Mutating a helical minibinder against an EthD domain-containing protein

The starting design is a 93-residue helical minibinder that lays its third helix across its target, an EthD domain-containing protein from Mycobacteriales. With the second and fourth helices on either side, it covers the end of a target helix and the long loop that follows. Every structure and binding outcome described here is computed, not measured.

Target sequence: MARGMLIVESRPSSEDRRDEFDEWYVEVHMPEVLALDGFVSARRFRPLDGDGPYVSVYDMEGDDIGAIAKSMFAHARNGGFQMSDAMQFDPPPAMRVMELTTDLARAV

Starting binder sequence: SERELLFSKLFRVIRAYEANVANPSPEASEALRKAVKEFNKEFEKSGLDPNEPLAVYGLMTAIIANQLLKYGDKSFAETFKALKEKVEAAEAQ

Structure prediction before any mutation:
Amino acid sequence: MARGMLIVESRPSSEDRRDEFDEWYVEVHMPEVLALDGFVSARRFRPLDGDGPYVSVYDMEGDDIGAIAKSMFAHARNGGFQMSDAMQFDPPPAMRVMELTTDLARAV
Amino acid sequence: SERELLFSKLFRVIRAYEANVANPSPEASEALRKAVKEFNKEFEKSGLDPNEPLAVYGLMTAIIANQLLKYGDKSFAETFKALKEKVEAAEAQ
């Protein structure tokens, strides 16, 4: 059983729509991603300073992290997610899929 | 090449989307639905790296097309024009 993450950096379409973007992301989009097999939890981060993107991290578990991600991308292409134009599509969100190799906790 | 075929199918999605927006009809919607389905099938066969510009802009294009098909959501029409320019630029590279 492998563990990994999907990390997504995304931006609102405009400053006036920042709250709309965040509300849709948290109330609609994240739950839809978490409903897919292999996605187990998620965290979302706002930029502390100015113009940075929001970051969402989806924790993944399964036999093949790459296959879980490919299945999610196929779901998206086939219209599985209800999207919002409050999210900036150009440039598109930056997405990375990564496998966990080391899991250390602070011992002290 | 496989990339050339993928770009060709992606441009069919783009043209079908534009036609649907310009002249809505059941026929325009069916043409768009078929174009998206054909692009998705070819993309899945391709093994293309999901971080490649074609893959990323293809994903955005297919998402927007499906928002029109499934929800009648026309709010993406302006975004779609920008994506078309990016797809054209990516093909030229």

At one end of the site, binder residues Asn40, Phe43, Glu44, Leu59, Ala62 and Asn66 surround target Arg77. Further along, binder Met60, Ile63, Ile64, Phe76 and Thr79 gather around target Phe89, and binder Lys86 forms a salt bridge with target Asp90. All mutations are in the binder, and each mutant is made from, and compared with, the best design so far.

With p.Phe43Met and p.Pro53Glu together, computed binding goes down sharply. Binder Phe43, in helix 2, originally rests against target Arg77, while Pro53 in helix 3 has no lasting contact. The mutant cannot be placed reliably on the target, so there are no new contacts to interpret and neither mutation can be singled out.

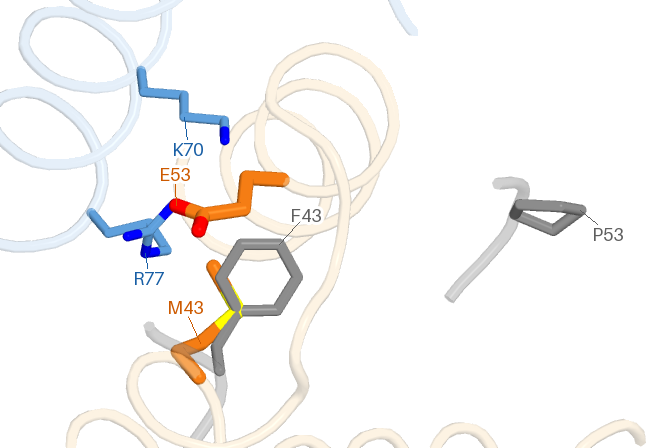
The p.Phe43Met and p.Pro53Glu mutant is overlaid on the earlier pose near target Lys70 and Arg77, with old side chains gray, new ones orange and target residues blue. In every panel, a dashed line is a polar contact in that particular model; the text follows the consensus of the predictions, so the two can differ.

The p.Ser75Tyr mutant is less likely to bind, by the model. In the loop before helix 4, binder Ser75 sits against target Asp85 and hydrogen-bonds to it, whereas tyrosine only grazes it. Tyrosine also has a hydroxyl, but probably holds it too far out to serve so close a partner.

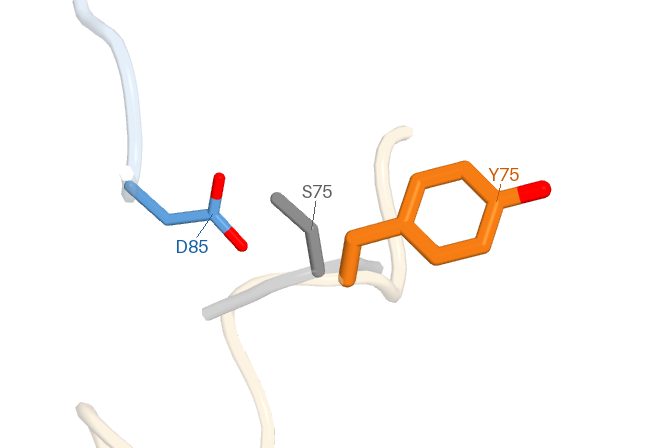
The p.Ser75Tyr mutation is shown beside target Asp85.

Next door in helix 4, p.Phe76Asn lowers computed binding. The binder's phenyl ring lies across target Met83, Ser84, Asp85 and Phe89, but asparagine only brushes the last two. Binder Gln67, Tyr71 and Lys86 also lose contacts, suggesting that the ring helps seat its neighbors.

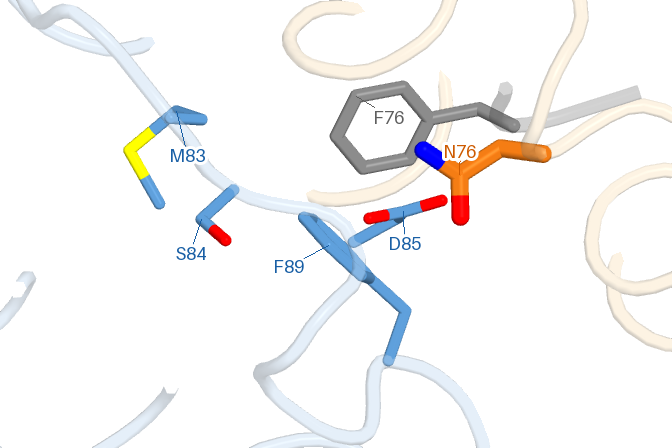
Target Met83, Ser84, Asp85 and Phe89 are drawn around p.Phe76Asn.

Combining p.Lys70Arg with p.Ser75Phe makes binding less likely in the model. At binder position 70, in helix 3, arginine keeps lysine's hydrogen bond to the backbone of target Gly79. Phenylalanine gives up serine's bond to target Asp85. That echoes the tyrosine mutant and makes position 75 the likelier cause, though arginine may contribute.

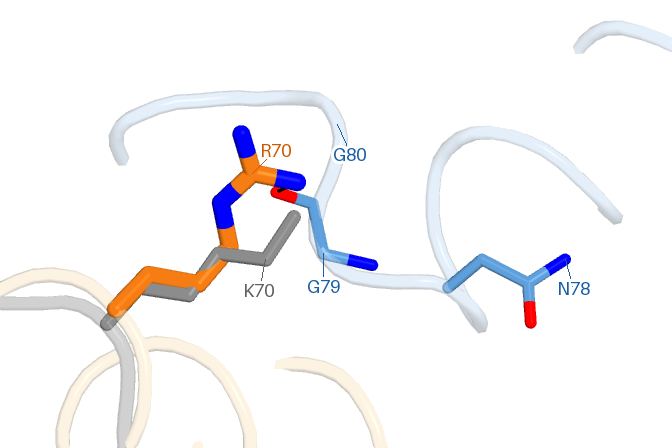
The p.Lys70Arg mutation appears with target Asn78, Gly79 and Gly80.

For p.Val36Trp with p.Phe76Ile, computed binding falls a long way. In helix 2, binder Val36 hardly reaches target Arg77. Tryptophan bonds to that residue's backbone and also meets target Asn78, while binder Asn40 loses its original bonds to both and finds a different one to Arg77. Isoleucine, meanwhile, lets go of target Met83 and Ser84. Either disturbance could matter, and the added contacts do not make up the loss.

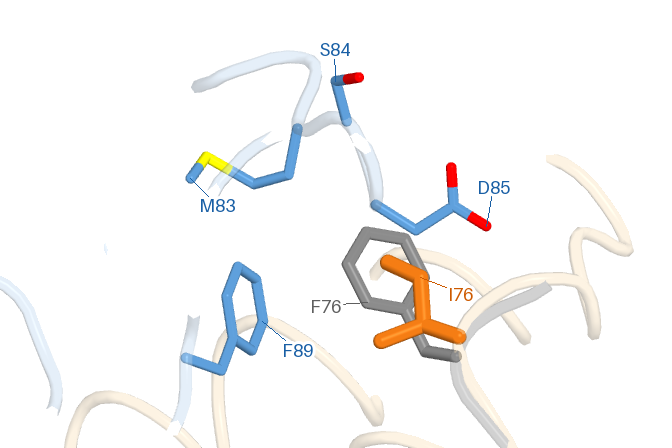
The p.Phe76Ile mutation faces target Met83, Ser84, Asp85 and Phe89.

The helix 4 pair p.Ala82Leu and p.Lys86Arg leaves computed binding about the same. Arginine preserves the salt bridge to target Asp90, as its positive charge would suggest, while leucine makes less contact there than alanine does. Binder Tyr57 gains a hydrogen bond to Asp90, and binder Ser75 sits less snugly against target Asp85. The pair is not kept.

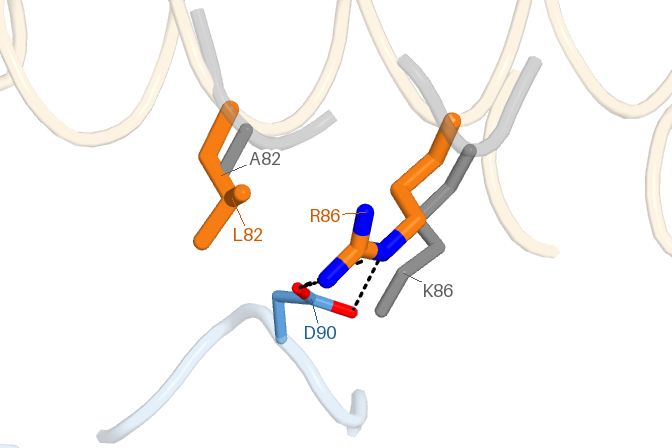
Both p.Ala82Leu and p.Lys86Arg are shown with target Asp90.

With p.Asn51Leu, computed binding goes up. Binder Asn51, in the loop before helix 3, only skims target Met95. Leucine settles against target Phe73, Met95 and Arg96, and binder Val56 now reaches Met95 too. A nonpolar side chain plausibly suits this patch because it can cover the ring and the methionine without burying a polar amide. This mutant becomes the best design so far, and Leu51 is carried forward.

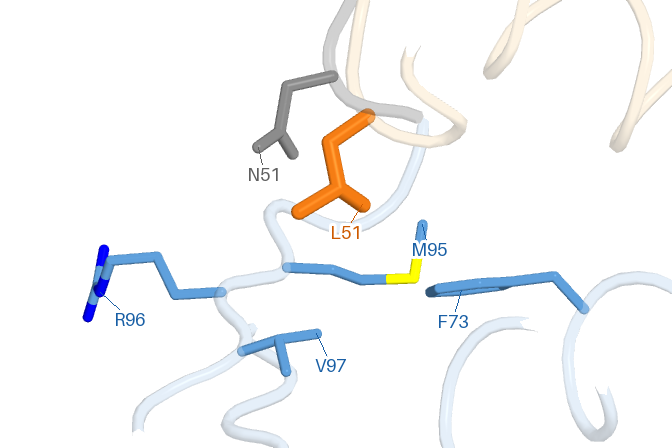
Target Phe73, Met95, Arg96 and Val97 are drawn near p.Asn51Leu.

The p.Ala62Lys mutant is far less likely to bind, by the model. Binder Ala62, in helix 3, sits directly against target Arg77, and with lysine there the prediction finds no dependable arrangement of the complex. A long, positive side chain probably both crowds and repels the arginine.

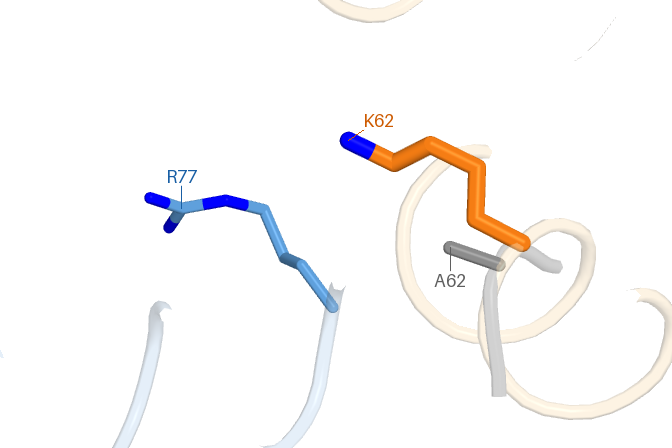
The p.Ala62Lys mutation is shown next to target Arg77.

Together, p.Ile63Tyr and p.Phe76Met send computed binding steeply down. In helix 3, binder Ile63 contacts target Ala76, Met83 and Phe89. Tyrosine trades Ala76 for target Phe81 and Gln82, bonding to the latter's backbone, while binder Tyr71 loses Gln82. Methionine keeps the phenyl ring's partners except target Ser84. The bulky tyrosine may disturb the fit along the loop, but the contacts do not clearly explain so large a drop.

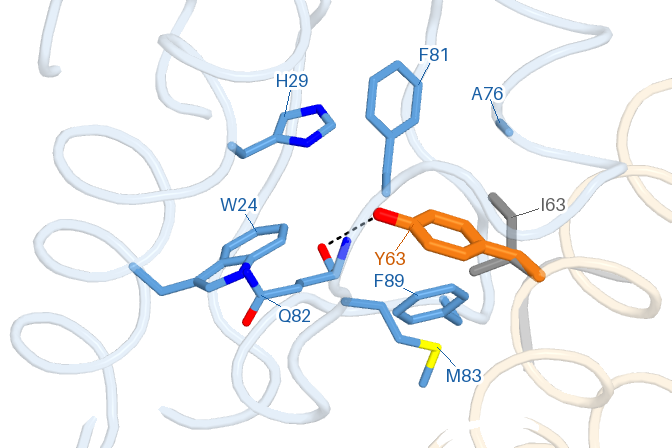
The p.Ile63Tyr mutation appears among target residues including Ala76, Phe81, Gln82, Met83 and Phe89.

Tried again with Leu51 in place, p.Phe76Asn reduces computed binding. Of the ring's target partners, asparagine retains only Phe89. Once more, binder Gln67 loses its bond to the backbone of target Phe81, and binder Tyr71 parts from target Gln82. The added grip at position 51 apparently does not make the ring dispensable.

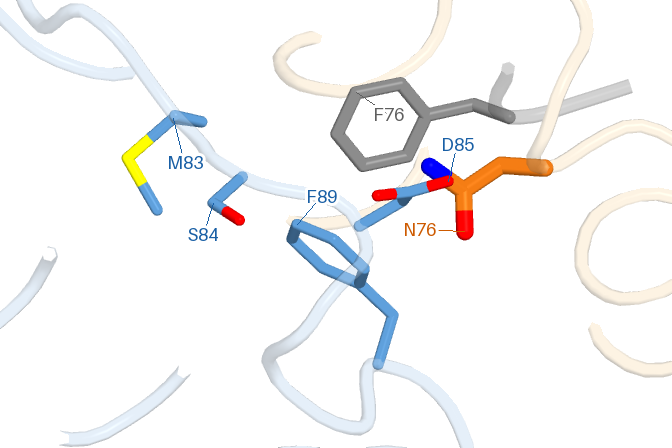
The p.Phe76Asn mutation is seen with target Met83, Ser84, Asp85 and Phe89.

The model also rates p.Phe76Thr less likely to bind. Threonine reaches target Asp85 and Phe89 but not Met83 or Ser84, and binder Gln67 and Tyr71 suffer the same losses as with asparagine. It seems too short to span this stretch of loop.

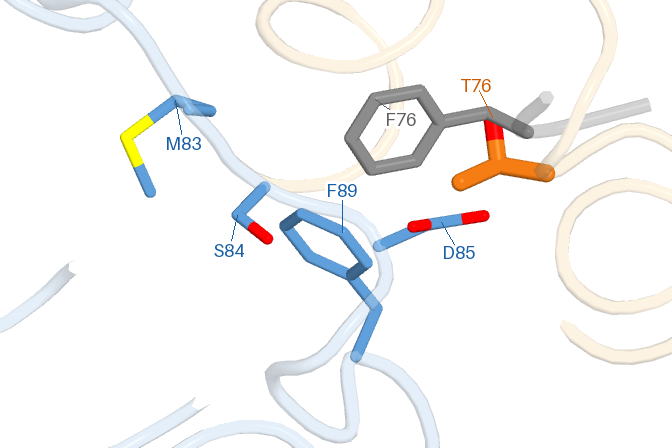
Target Met83, Ser84, Asp85 and Phe89 are shown beside p.Phe76Thr.

Computed binding goes down with p.Leu51Glu and p.Lys70Arg. Arginine again maintains the bond to target Gly79, but glutamate holds none of leucine's contacts. Binder Pro50 also comes away from target Phe73, and binder Val56 from target Met95. The likely cause is a charged group that favors water over this largely nonpolar patch, although the pair does not isolate it.

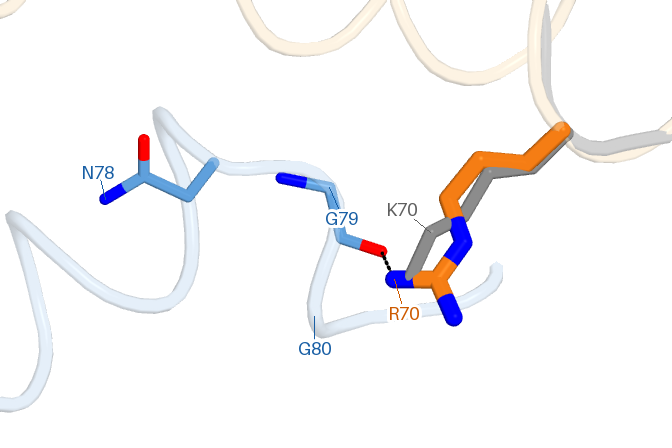
Target Asn78, Gly79 and Gly80 are drawn alongside p.Lys70Arg.

After p.Asp73Glu, computed binding is essentially unchanged. Binder Asp73, in the loop after helix 3, makes only glancing contact with target Met83, and glutamate makes none that persists. Keeping the charge at such a peripheral position seems to matter little, and aspartate stays.

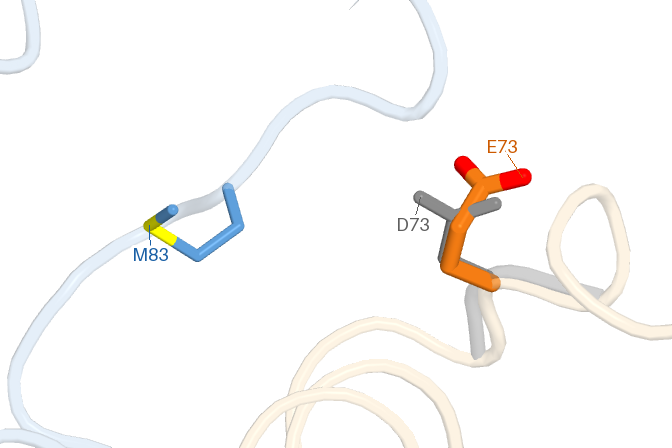
The p.Asp73Glu mutation is shown near target Met83.

In helix 2, p.Asn40Tyr makes the design much less likely to bind, by the model. Binder Asn40 hydrogen-bonds to target Asn78 and to the backbone of target Arg77. Tyrosine still leans on Arg77 but makes neither bond. Binder Tyr71 gains a bond to the backbone of target Gly79, while binder Leu51, Val56 and Ser75 lose contacts. Such scattered changes suggest that the small amide helps position the whole binder.

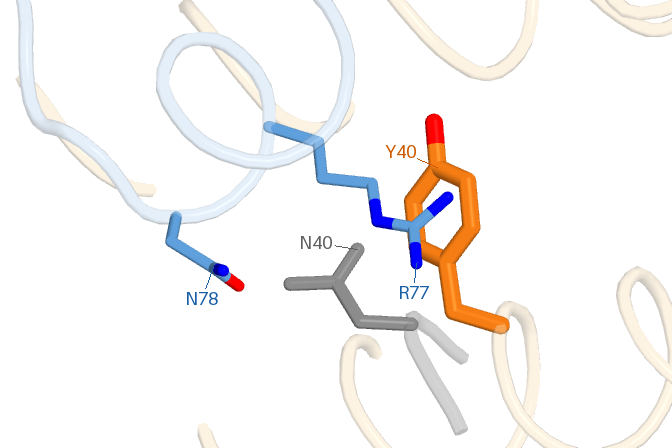
Target Arg77 and Asn78 are drawn with p.Asn40Tyr.

With p.Ala62Glu, computed binding declines. Glutamate lies against target Arg77, as alanine does, but forms no salt bridge despite the opposite charge. The loss is milder than with lysine, which fits a position where extra bulk is unwelcome and positive charge adds a further cost.

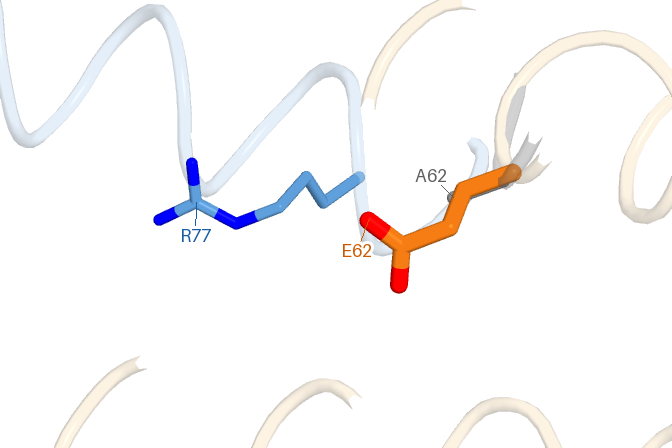
The p.Ala62Glu mutation appears beside target Arg77.

The mutant carrying p.Gln67Met and p.Ala90Leu is more likely to bind, by the model. In helix 3, binder Gln67 hydrogen-bonds to the backbone of target Phe81 and Met83. Methionine gives up those bonds while staying against target Gln82 and Met83. Binder position 90, in helix 4, has no steady contact before or after. Better nonpolar packing or a steadier helix might help, but the contacts do not explain the gain or assign it to either mutation. Both join Leu51 in the best design so far.

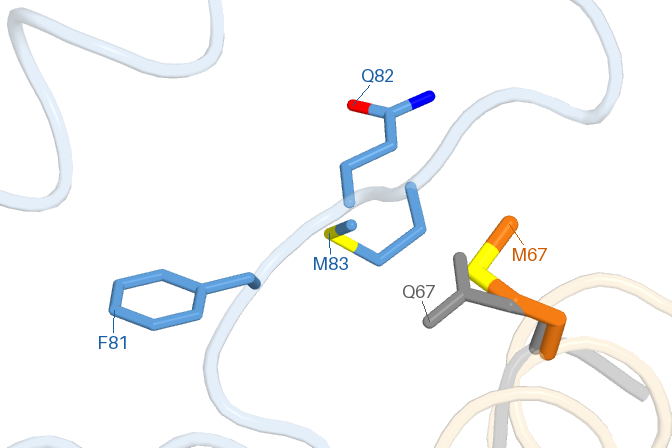
The p.Gln67Met mutation is shown with target Phe81, Gln82 and Met83.

On that background, p.Phe76His brings computed binding down. Histidine keeps target Asp85 and Phe89 but loses Met83 and Ser84. Binder Met67 shifts from target Gln82 to Ser84, binder Tyr71 and Ser75 lose contacts, and binder Asp73 comes close to the like charge of target Asp85. A smaller, more polar ring appears unable to stand in for phenylalanine.

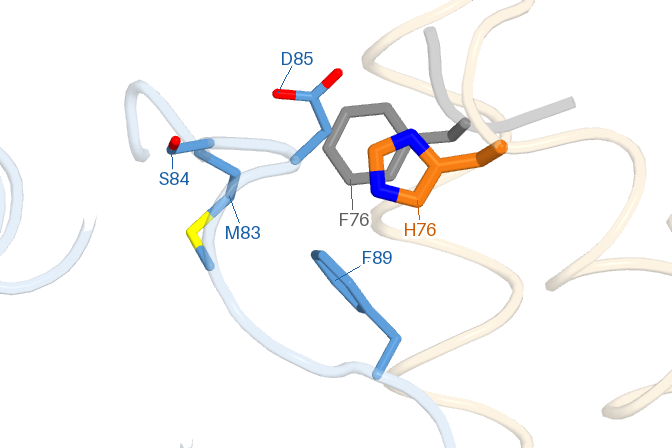
Target Met83, Ser84, Asp85 and Phe89 are drawn around p.Phe76His.

Pairing p.Leu51Met with p.Tyr57Val leaves the design less likely to bind, by the model. Methionine holds target Phe73 and Met95 but not Arg96, and binder Val56 slips off Met95. In the best design so far, Tyr57 in helix 3 rests on target Pro92 and hydrogen-bonds to target Asp90, and the shorter valine does neither. Both mutations remove contacts, so either could be responsible.

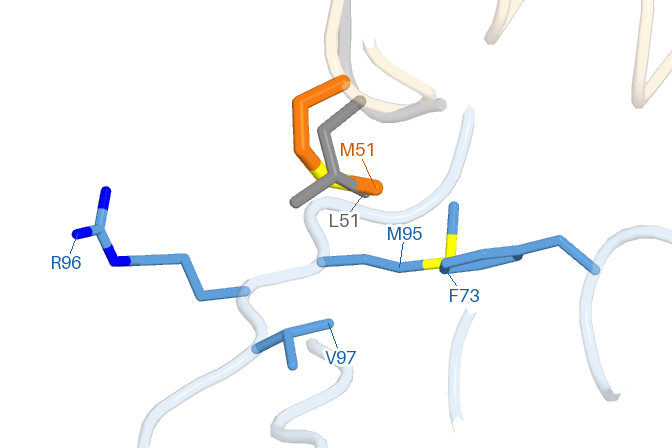
The p.Leu51Met mutation appears with target Phe73, Met95, Arg96 and Val97.

The best design overall carries p.Asn51Leu, p.Gln67Met and p.Ala90Leu. Its computed binding is better than that of the starting design, and its interface is predicted with confidence.

Final binder sequence: SERELLFSKLFRVIRAYEANVANPSPEASEALRKAVKEFNKEFEKSGLDPLEPLAVYGLMTAIIANMLLKYGDKSFAETFKALKEKVEALEAQ

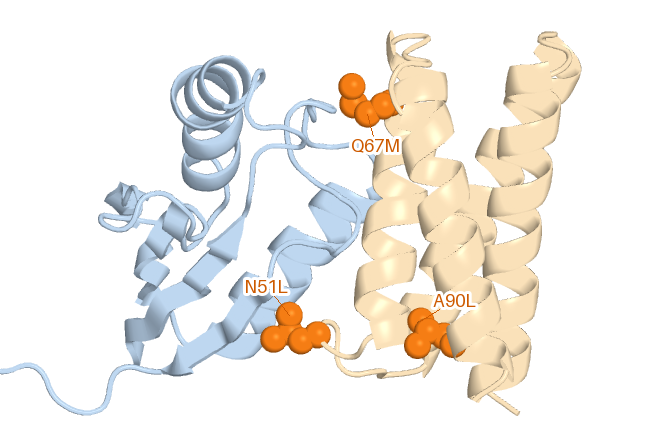
The final complex has the target in pale blue and the binder in pale orange, with the side chains from p.Asn51Leu, p.Gln67Met and p.Ala90Leu as orange spheres.

The predictions favor a binder that fits closely around target Arg77. In this design that means Asn40 for hydrogen bonds, Glu44 for a salt bridge, Phe43 and Leu59 for nonpolar contact, and a small side chain at position 62. Tyrosine at 40 is best avoided, as are long, charged residues at 62, especially a positive one.

Along the target loop from Met83 to Pro92, the predictions favor phenylalanine at binder position 76, where every smaller, more polar replacement lowers computed binding. Binder Met60, Ile63 and Ile64 complete the nonpolar surface around target Phe89. At the edges, a small hydrogen-bonding residue at binder position 75 suits target Asp85 better than an aromatic one, and either lysine or arginine at binder position 86 can pair with target Asp90.

At target Phe73 and Met95, the predictions favor a nonpolar side chain at binder position 51, with leucine preferred to asparagine and probably to glutamate. Binder Met67 and Leu90 are favored as a pair, with their separate effects unknown. Across the site, extra bulk or a new hydrogen bond is no guarantee of better computed binding, and the clearest predicted gain comes from covering an underused nonpolar patch while leaving the contacts around target Arg77 and Phe89 in place.